# Minibinder mutations against a bacterial four helix bundle protein

Target, a bacterial four helix bundle protein: MRNYKKYEVWELSHHLVKEIYLVTSQYPKEELFGLISQIRRAAISIPNNIAEGCGRWTDKEFGRFIDISIGSANETEYLLLLSMELNYISKEKYQILSQQLNLIRQKLIQLRKVLGFTQEAGSRKH

Starting minibinder: MKRKKRLRKRAKRLYKRKNKAIQKLIKALKRDPDSPEARRERRKYRRRIKRLAAKIKAVRAELS

Modelled complex:
């Protein structure tokens, strides 16, 4: 089985999760079960699905979890953009986090290319 | 029973509506990005969230 801790993209996304917890702790407390919980859930899903995929035996299964991580990175960035528009975070903080998410997304896409297949490849006869 | 207690209750209701709109926006984000319907829904709920946030800001200004 793959060791998820050796993947740079896991390490980057793990670090991002910690930053998002710090940033969202400063949101209005009334958002605890609203925007705070939604951003944290989306952010945590990024490294969790990398780790889950590393527990799989085939590149095809691994790739499915990488696809989930990519979607979670997109959701996280969109909710951070909304956070900036609501004035919960500064434009500068949003730009720093968005750059980190863009790097994570690029590395997830590269990893998926190395795996050689999309979800479509899994529809072949088995 | 003071005006501030009524304003806090109003803010709570507005936050619940905003949370519901955020959940609908997230659902729309998971739909086909090329769908005109999905694009309209994303725009609809993003605007609703911003309107609700403005109402909450006004209520909180009266509380301060």
């Amino acid at each position: 089985m793959r060791n998820y801790k050796k993947y740079e993209v896991w390490e980057l996304s793990h670090h991002l999760v910690k930053e998002i917890y710090l940033v969202t702790s400063q949101y209005p407390k009334e958002e605890l079960f609203g925007l705070i919980s939604q951003i944290r859930r989306a952010a945590i899903s990024i490294p969790n699905n990398i780790a889950e995929g590393c527990g799989r035996w085939t590149d095809k299964e691994f790739g499915r979890f990488i696809d989930i991580s990519i979607g979670s990175a997109n959701e996280t960035e969109y909710l951070l953009l909304l956070s900036m528009e609501l004035n919960y975070i500064s434009k500068e903080k949003y730009q720093i986090l968005s750059q980190q998410l863009n790097l994570i997304r690029q590395k997830l896409i590269q990893l998926r290319k190395v795996l050689g297949f999309t979800q479509e490849a899994g529809s072949r006869k088995h | 029973m003071k005006r501030k207690k009524r304003l806090r209750k109003r803010a709570k209701r507005l936050y619940k509506r905003k949370n519901k709109a955020i959940q609908k926006l997230i659902k729309a984000l998971k739909r086909d990005p090329d769908s005109p319907e999905a694009r309209r829904e994303r725009r609809k709920y993003r605007r609703r969230i911003k309107r609700l946030a403005a109402k909450i800001k006004a209520v909180r200004a009266e509380l301060s």

All structures and binding effects described here are predicted by a computer model, not measured.

## The binder's two helices

Q: The starting minibinder is the parent sequence until a variant improves on it. What does L25->K do in its first helix?

A: It is expected to hurt. Binder L25 rests against target Y78, and with lysine the model cannot place the binder reliably. A charged, flexible side chain is probably a poor partner for this aromatic surface.

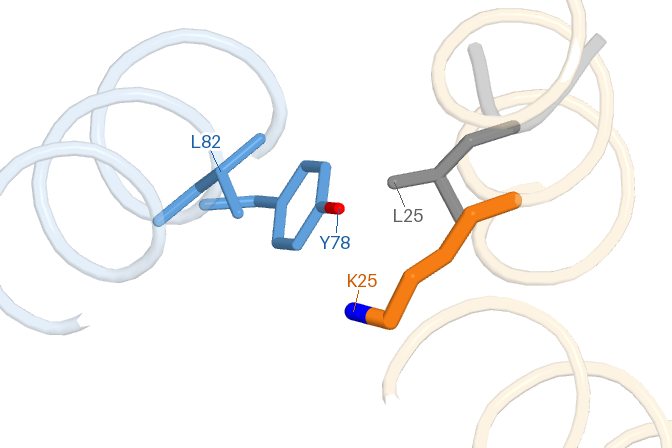
L25->K beside target Y78 and L82, with the old side chain in gray, the new one in orange and target residues in blue. Each close-up shows one of several predicted models, with close polar atoms joined by dashes; a bond that most other predictions lack is treated as absent in the text.

Q: What about R60->M, in the second helix?

A: It is predicted to be tolerated, with little change. Binder R60 forms a salt bridge with target E30, whereas methionine finds no lasting partner. Binder K18 also loses its hydrogen bond to target Y88. Neither link seems essential, and the parent stays.

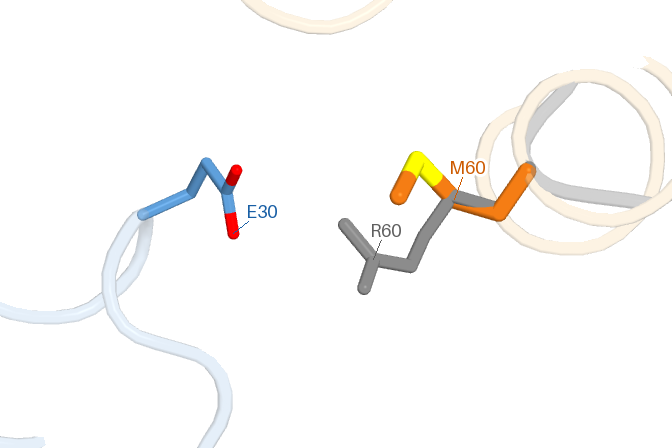
R60->M beside target E30.

Q: How does N19->K + K30->N, both in the first helix, fare?

A: Predicted affinity is lower. In the parent, binder N19 lies against target G34 and binder K30 grazes target E75. The variant has no dependable docked structure. Lysine may fit poorly against the glycine, or the charge near E75 may be missed, but the two effects cannot be separated.

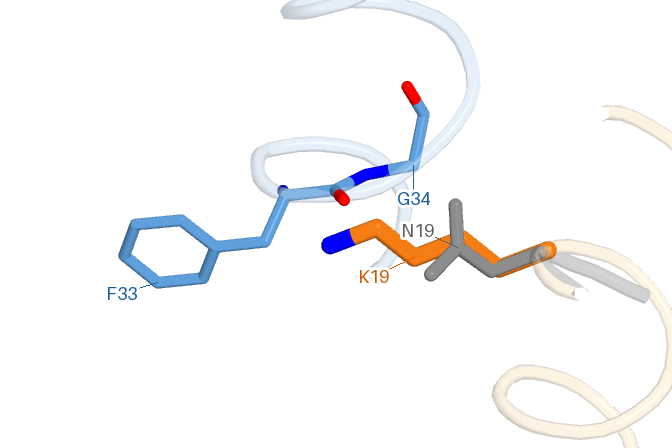
N19->K near target F33 and G34, with the variant laid onto the parent's pose.

## Around target E75, Y78 and E85

Q: What follows from L29->Y + R46->F, one mutation in each helix?

A: This variant is expected to be a weaker binder. It alters the leucine that sits on target Y78 and removes the arginine that pairs with target E85, and its binding position becomes uncertain. Either ring could be responsible.

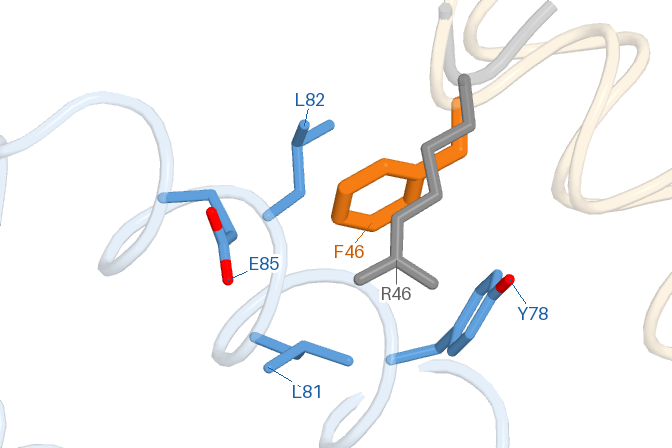
R46->F beside target Y78, L81, L82 and E85.

Q: How does K30->R + R46->H compare with the parent?

A: It is expected to be a much stronger binder and becomes the parent sequence. Where lysine only brushed target E75, binder R30 forms a salt bridge, despite the like charge of target R41 nearby. Binder H46 trades a salt bridge with target E85 for hydrogen bonds to both E85 and Y78, and also leans on the Y78 ring. Both mutations plausibly contribute, outweighing the loss of binder K18's hydrogen bond to target Y88.

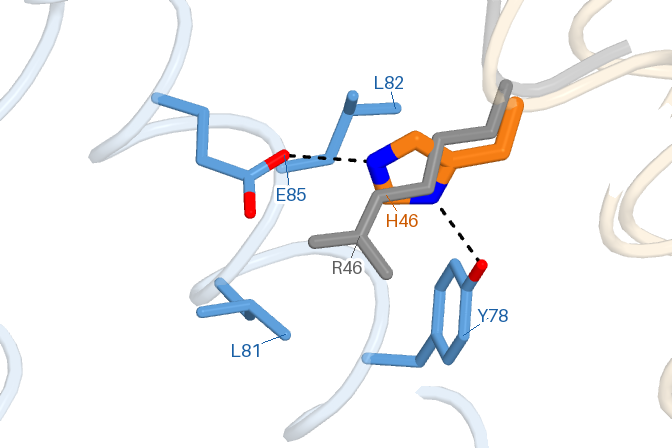
R46->H beside target Y78, L81, L82 and E85.

Q: What is the effect of L29->H?

A: It is predicted to be very damaging. Binder H29 touches target N74 and E75 as well as leucine's partner Y78, but binder H46 stops packing against Y78. The polar ring may disturb the arrangement around that tyrosine, so touching more residues need not help.

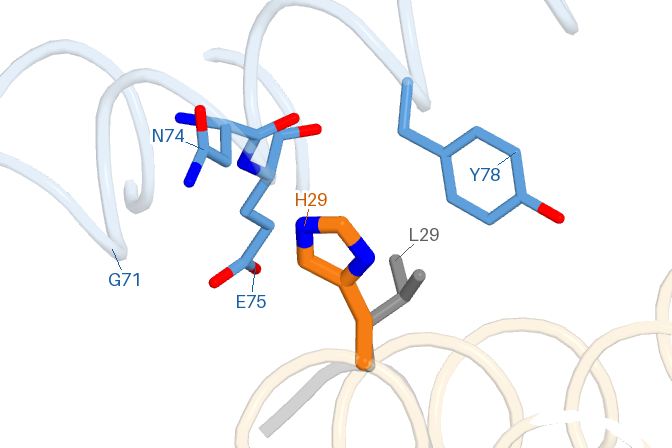
L29->H among target G71, N74, E75 and Y78.

Q: What happens with R30->M + R60->D?

A: Predicted affinity is far lower, and no reliable complex emerges. The mutations remove the arginines that pair with target E75 and E30. Because losing R60 was tolerated earlier, the likely causes are the missing bridge to E75, repulsion between the new aspartate and target E30, or both.

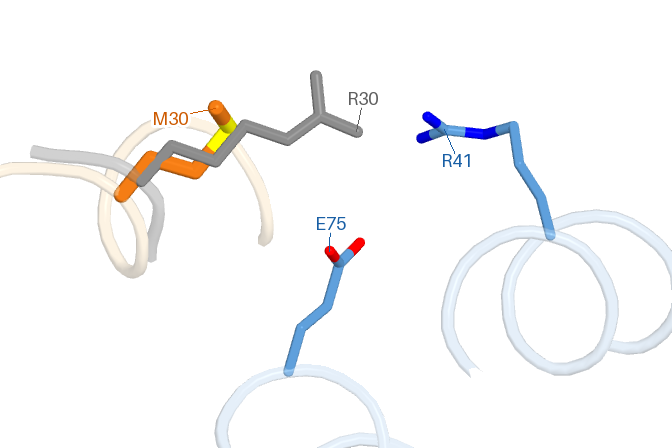
R30->M beside target R41 and E75.

## The middle of the binding face

Q: How does I22->R + A53->Y, one mutation in each helix, turn out?

A: It is expected to hurt badly. Binder I22 fits against target L35 and Q38, and binder A53 against target L86. The model finds no convincing placement for the variant. Both replacements are much larger and one is charged, so crowding of these largely nonpolar contacts is plausible.

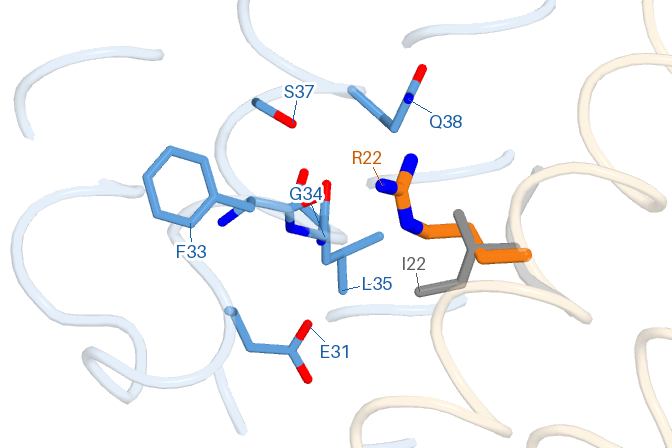
I22->R near target E31, F33, G34, L35, S37 and Q38, with the variant laid onto the parent's pose.

Q: What does H46->V do?

A: This variant is expected to be a far weaker binder. Valine cannot make histidine's hydrogen bonds to target Y78 and E85, and it only skims E85. Binder R42 comes to rest on Y78 but evidently does not compensate. Position 46 seems to need both reach and polar groups.

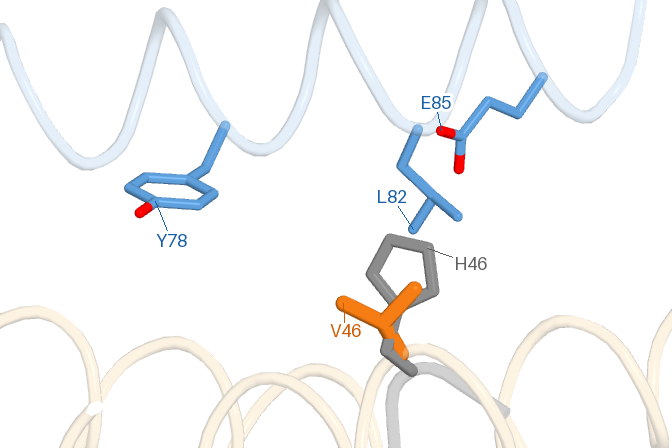
H46->V beside target Y78, L82 and E85.

Q: And K50->A, one turn along the second helix?

A: Predicted affinity is lower. The salt bridge from binder K50 to target E85 disappears, and alanine makes no consistent contact in its place, which probably accounts for the decline.

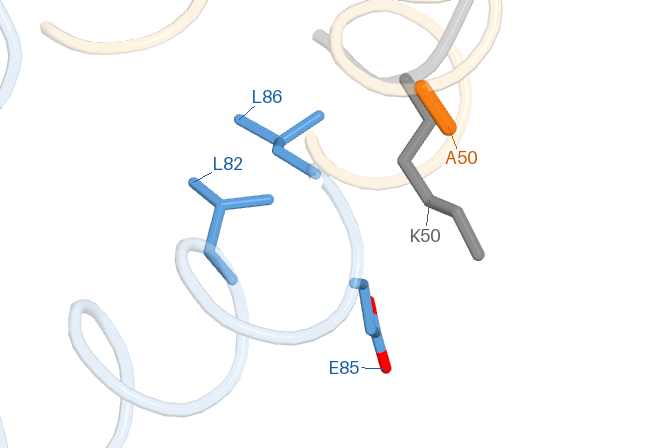
K50->A near target L82, E85 and L86.

Q: What comes of I26->V + H46->K?

A: The pair is predicted to be tolerated, about level with the parent, which stays. Binder V26 keeps isoleucine's contacts with target Q38 and L79 but lets go of E75. Binder K46 still lies on target Y78 and replaces histidine's hydrogen bonds with a salt bridge to E85. Both mutations could be neutral, or their effects could cancel.

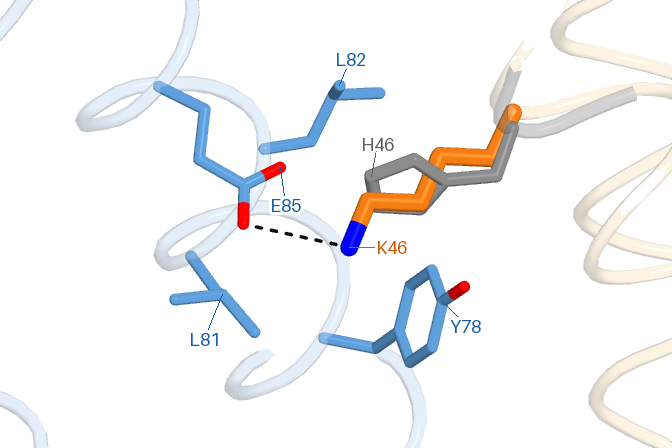
H46->K beside target Y78, L81, L82 and E85.

Q: What does I26->V do alone?

A: It is predicted to be advantageous and is carried forward. Valine again holds target Q38 and L79 without touching E75, while binder I22 gains contact with target G34. The smaller side chain may let the helix settle more snugly. By comparison, H46->K appears to have erased this benefit in the previous variant.

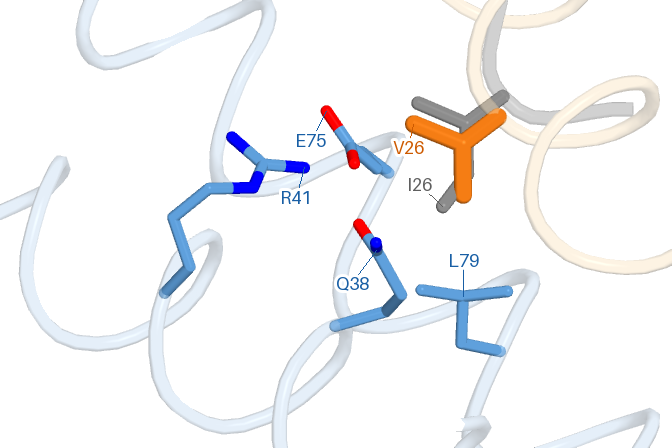
I26->V among target Q38, R41, E75 and L79.

Q: How does I22->V + K50->G fare?

A: Predicted affinity is essentially unchanged, and the parent is kept. Binder V22 retains target L35 and Q38 but loses G34, while glycine gives up the salt bridge to target E85. Since K50->A was predicted to hurt, this is surprising, and the contacts do not explain it.

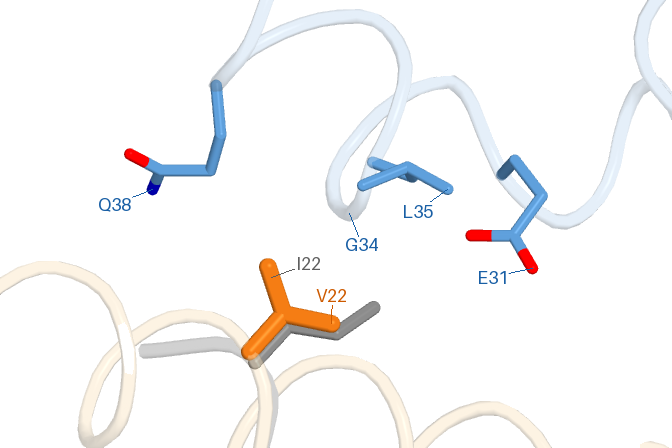
I22->V among target E31, G34, L35 and Q38.

Q: What is the result of L25->R?

A: It is predicted to be highly damaging. Arginine still lies on target Y78, but its neighbors shift. Binder I22 leaves target G34 and L35 and picks up L82, binder V26 swaps target Q38 for E75, and binder Y15 gains target E31. Together with L25->K, this suggests that a long, charged side chain here unsettles the helix.

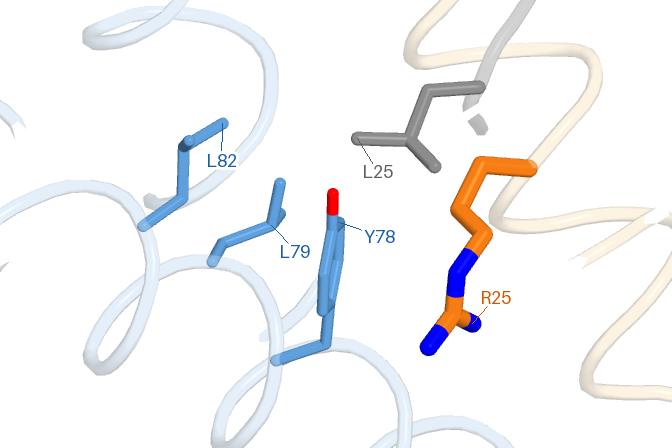
L25->R beside target Y78, L79 and L82.

## From the target's E30 patch to Y78

Q: What happens with Y15->W + K50->L, one mutation in each helix?

A: The pair is expected to help and becomes the parent sequence. Tyrosine in the outgoing parent touches only target E30, while the broader tryptophan covers E30 and E31. Binder L50 exchanges the salt bridge with target E85 for a nonpolar contact with L86, which binder K18 and I49 now also touch. Better coverage at either site could explain the gain.

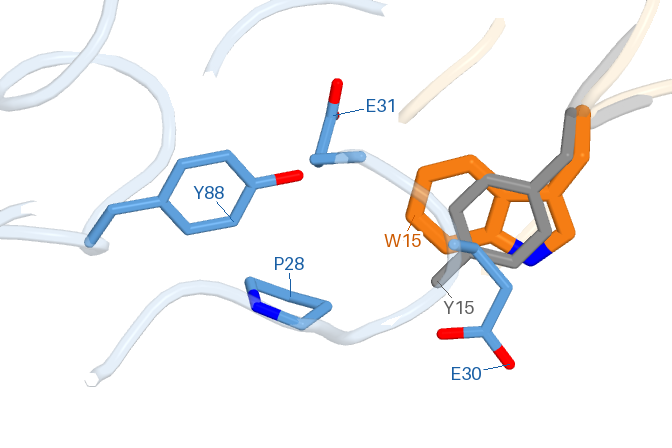
Y15->W beside target P28, E30, E31 and Y88.

Q: How does V26->G + L29->E compare?

A: Predicted affinity is much lower. Glycine abandons valine's contacts with target Q38 and L79, and glutamate loses L79 and sits against Y78 and the like-charged E75. Binder Q23 reaches target Q38, but binder I49 and L50 come away from target L86. A cavity, a less stable helix and charge repulsion could all contribute.

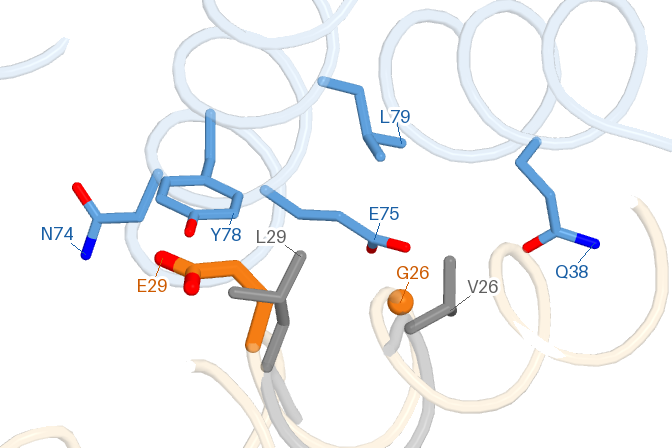
V26->G + L29->E near target Q38, N74, E75, Y78 and L79.

Q: What about L25->W + L29->V?

A: This variant is expected to be a much weaker binder. Binder W25 extends beyond target Y78 to L79 and L82, while binder V29 keeps Y78 but swaps L79 for E75. Elsewhere, binder I22 loses target G34, V26 loses target L79, and H46 loses its hydrogen bond to target Y78. Tryptophan may push its neighbors aside, though valine could share the blame.

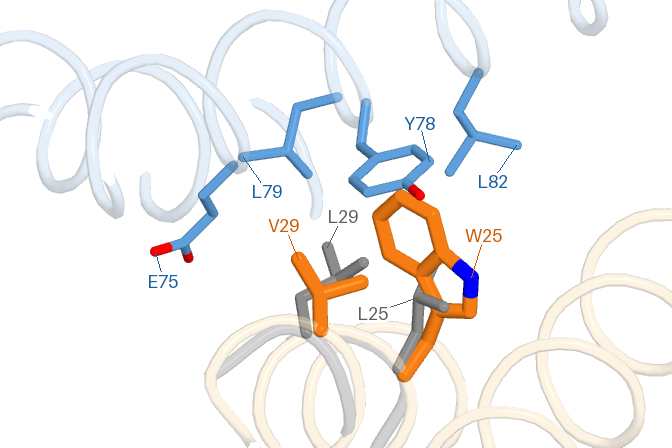
L25->W + L29->V beside target E75, Y78, L79 and L82.

Q: What does L29->Y do on its own?

A: It is expected to hurt. Tyrosine makes a hydrogen bond to the backbone of target N74 and touches N74, E75 and Y78, but gives up leucine's contact with L79. New contacts from binder W15 to target P28 and binder R30 to target E75 do not make up the difference. As with histidine, a polar ring seems to suit this spot less well than leucine.

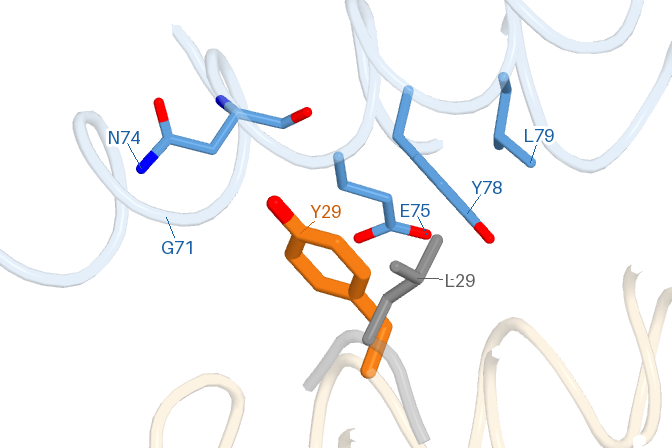
L29->Y among target G71, N74, E75, Y78 and L79.

Q: What is the effect of W15->S?

A: It is predicted to be severely damaging. Tryptophan covers target E30 and E31, while serine hardly reaches E30. Binder K18 loses target L86 and its hydrogen bond to Y88, present again in this parent. Binder I49 also loses L86, though binder L50 gains target L82. The large ring probably anchors this end of the interface.

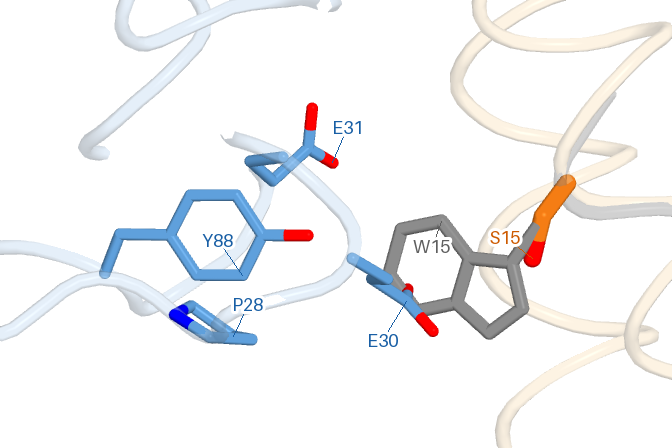
W15->S beside target P28, E30, E31 and Y88.

## The interface as a whole

The best design carries Y15->W + I26->V + K30->R + R46->H + K50->L. It is expected to be a far stronger binder than the starting sequence, and its interface is modelled with confidence.

Final minibinder: MKRKKRLRKRAKRLWKRKNKAIQKLVKALRRDPDSPEARRERRKYHRRILRLAAKIKAVRAELS

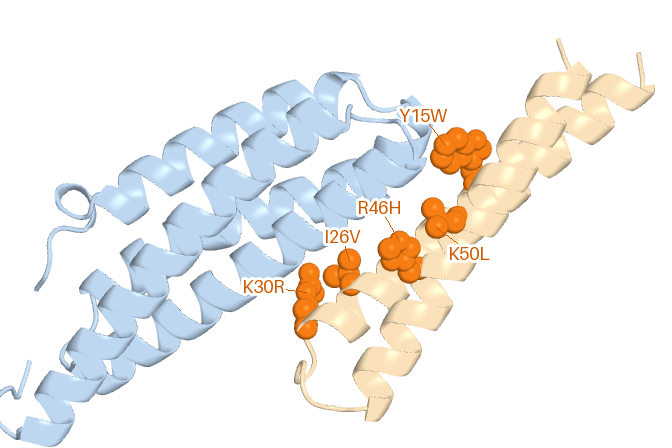
The final complex, with the target in pale blue, the binder in pale orange and the side chains that differ from the start as orange spheres.

The predictions favor a nonpolar center of moderately sized side chains. On the first helix, binder I22 meets target G34, L35 and Q38, binder V26 meets Q38 and L79, and leucines 25 and 29 rest on target Y78. Valine is preferred to isoleucine at 26. On the second helix, binder I49 covers target L82 and L86, joined at L86 by L50, although leucine's benefit there was never isolated.

Around this center, they favor a large aromatic at binder position 15 over target E30 and E31, and histidine at 46 to hydrogen-bond with target Y78 and E85. The favored design also pairs binder R30 with target E75 and binder K18 with target E31, while the salt bridge from binder position 60 appears dispensable.

The clearest predicted changes to avoid are positive charge at binder position 25, polar rings at 29, and small side chains such as serine at 15 or valine at 46. Bulk at 22, 25 or 53, glycine at 26 and acids at 29 or 60 are also suspect, though these were tried only alongside other mutations or, for arginine at 25, together with a charge.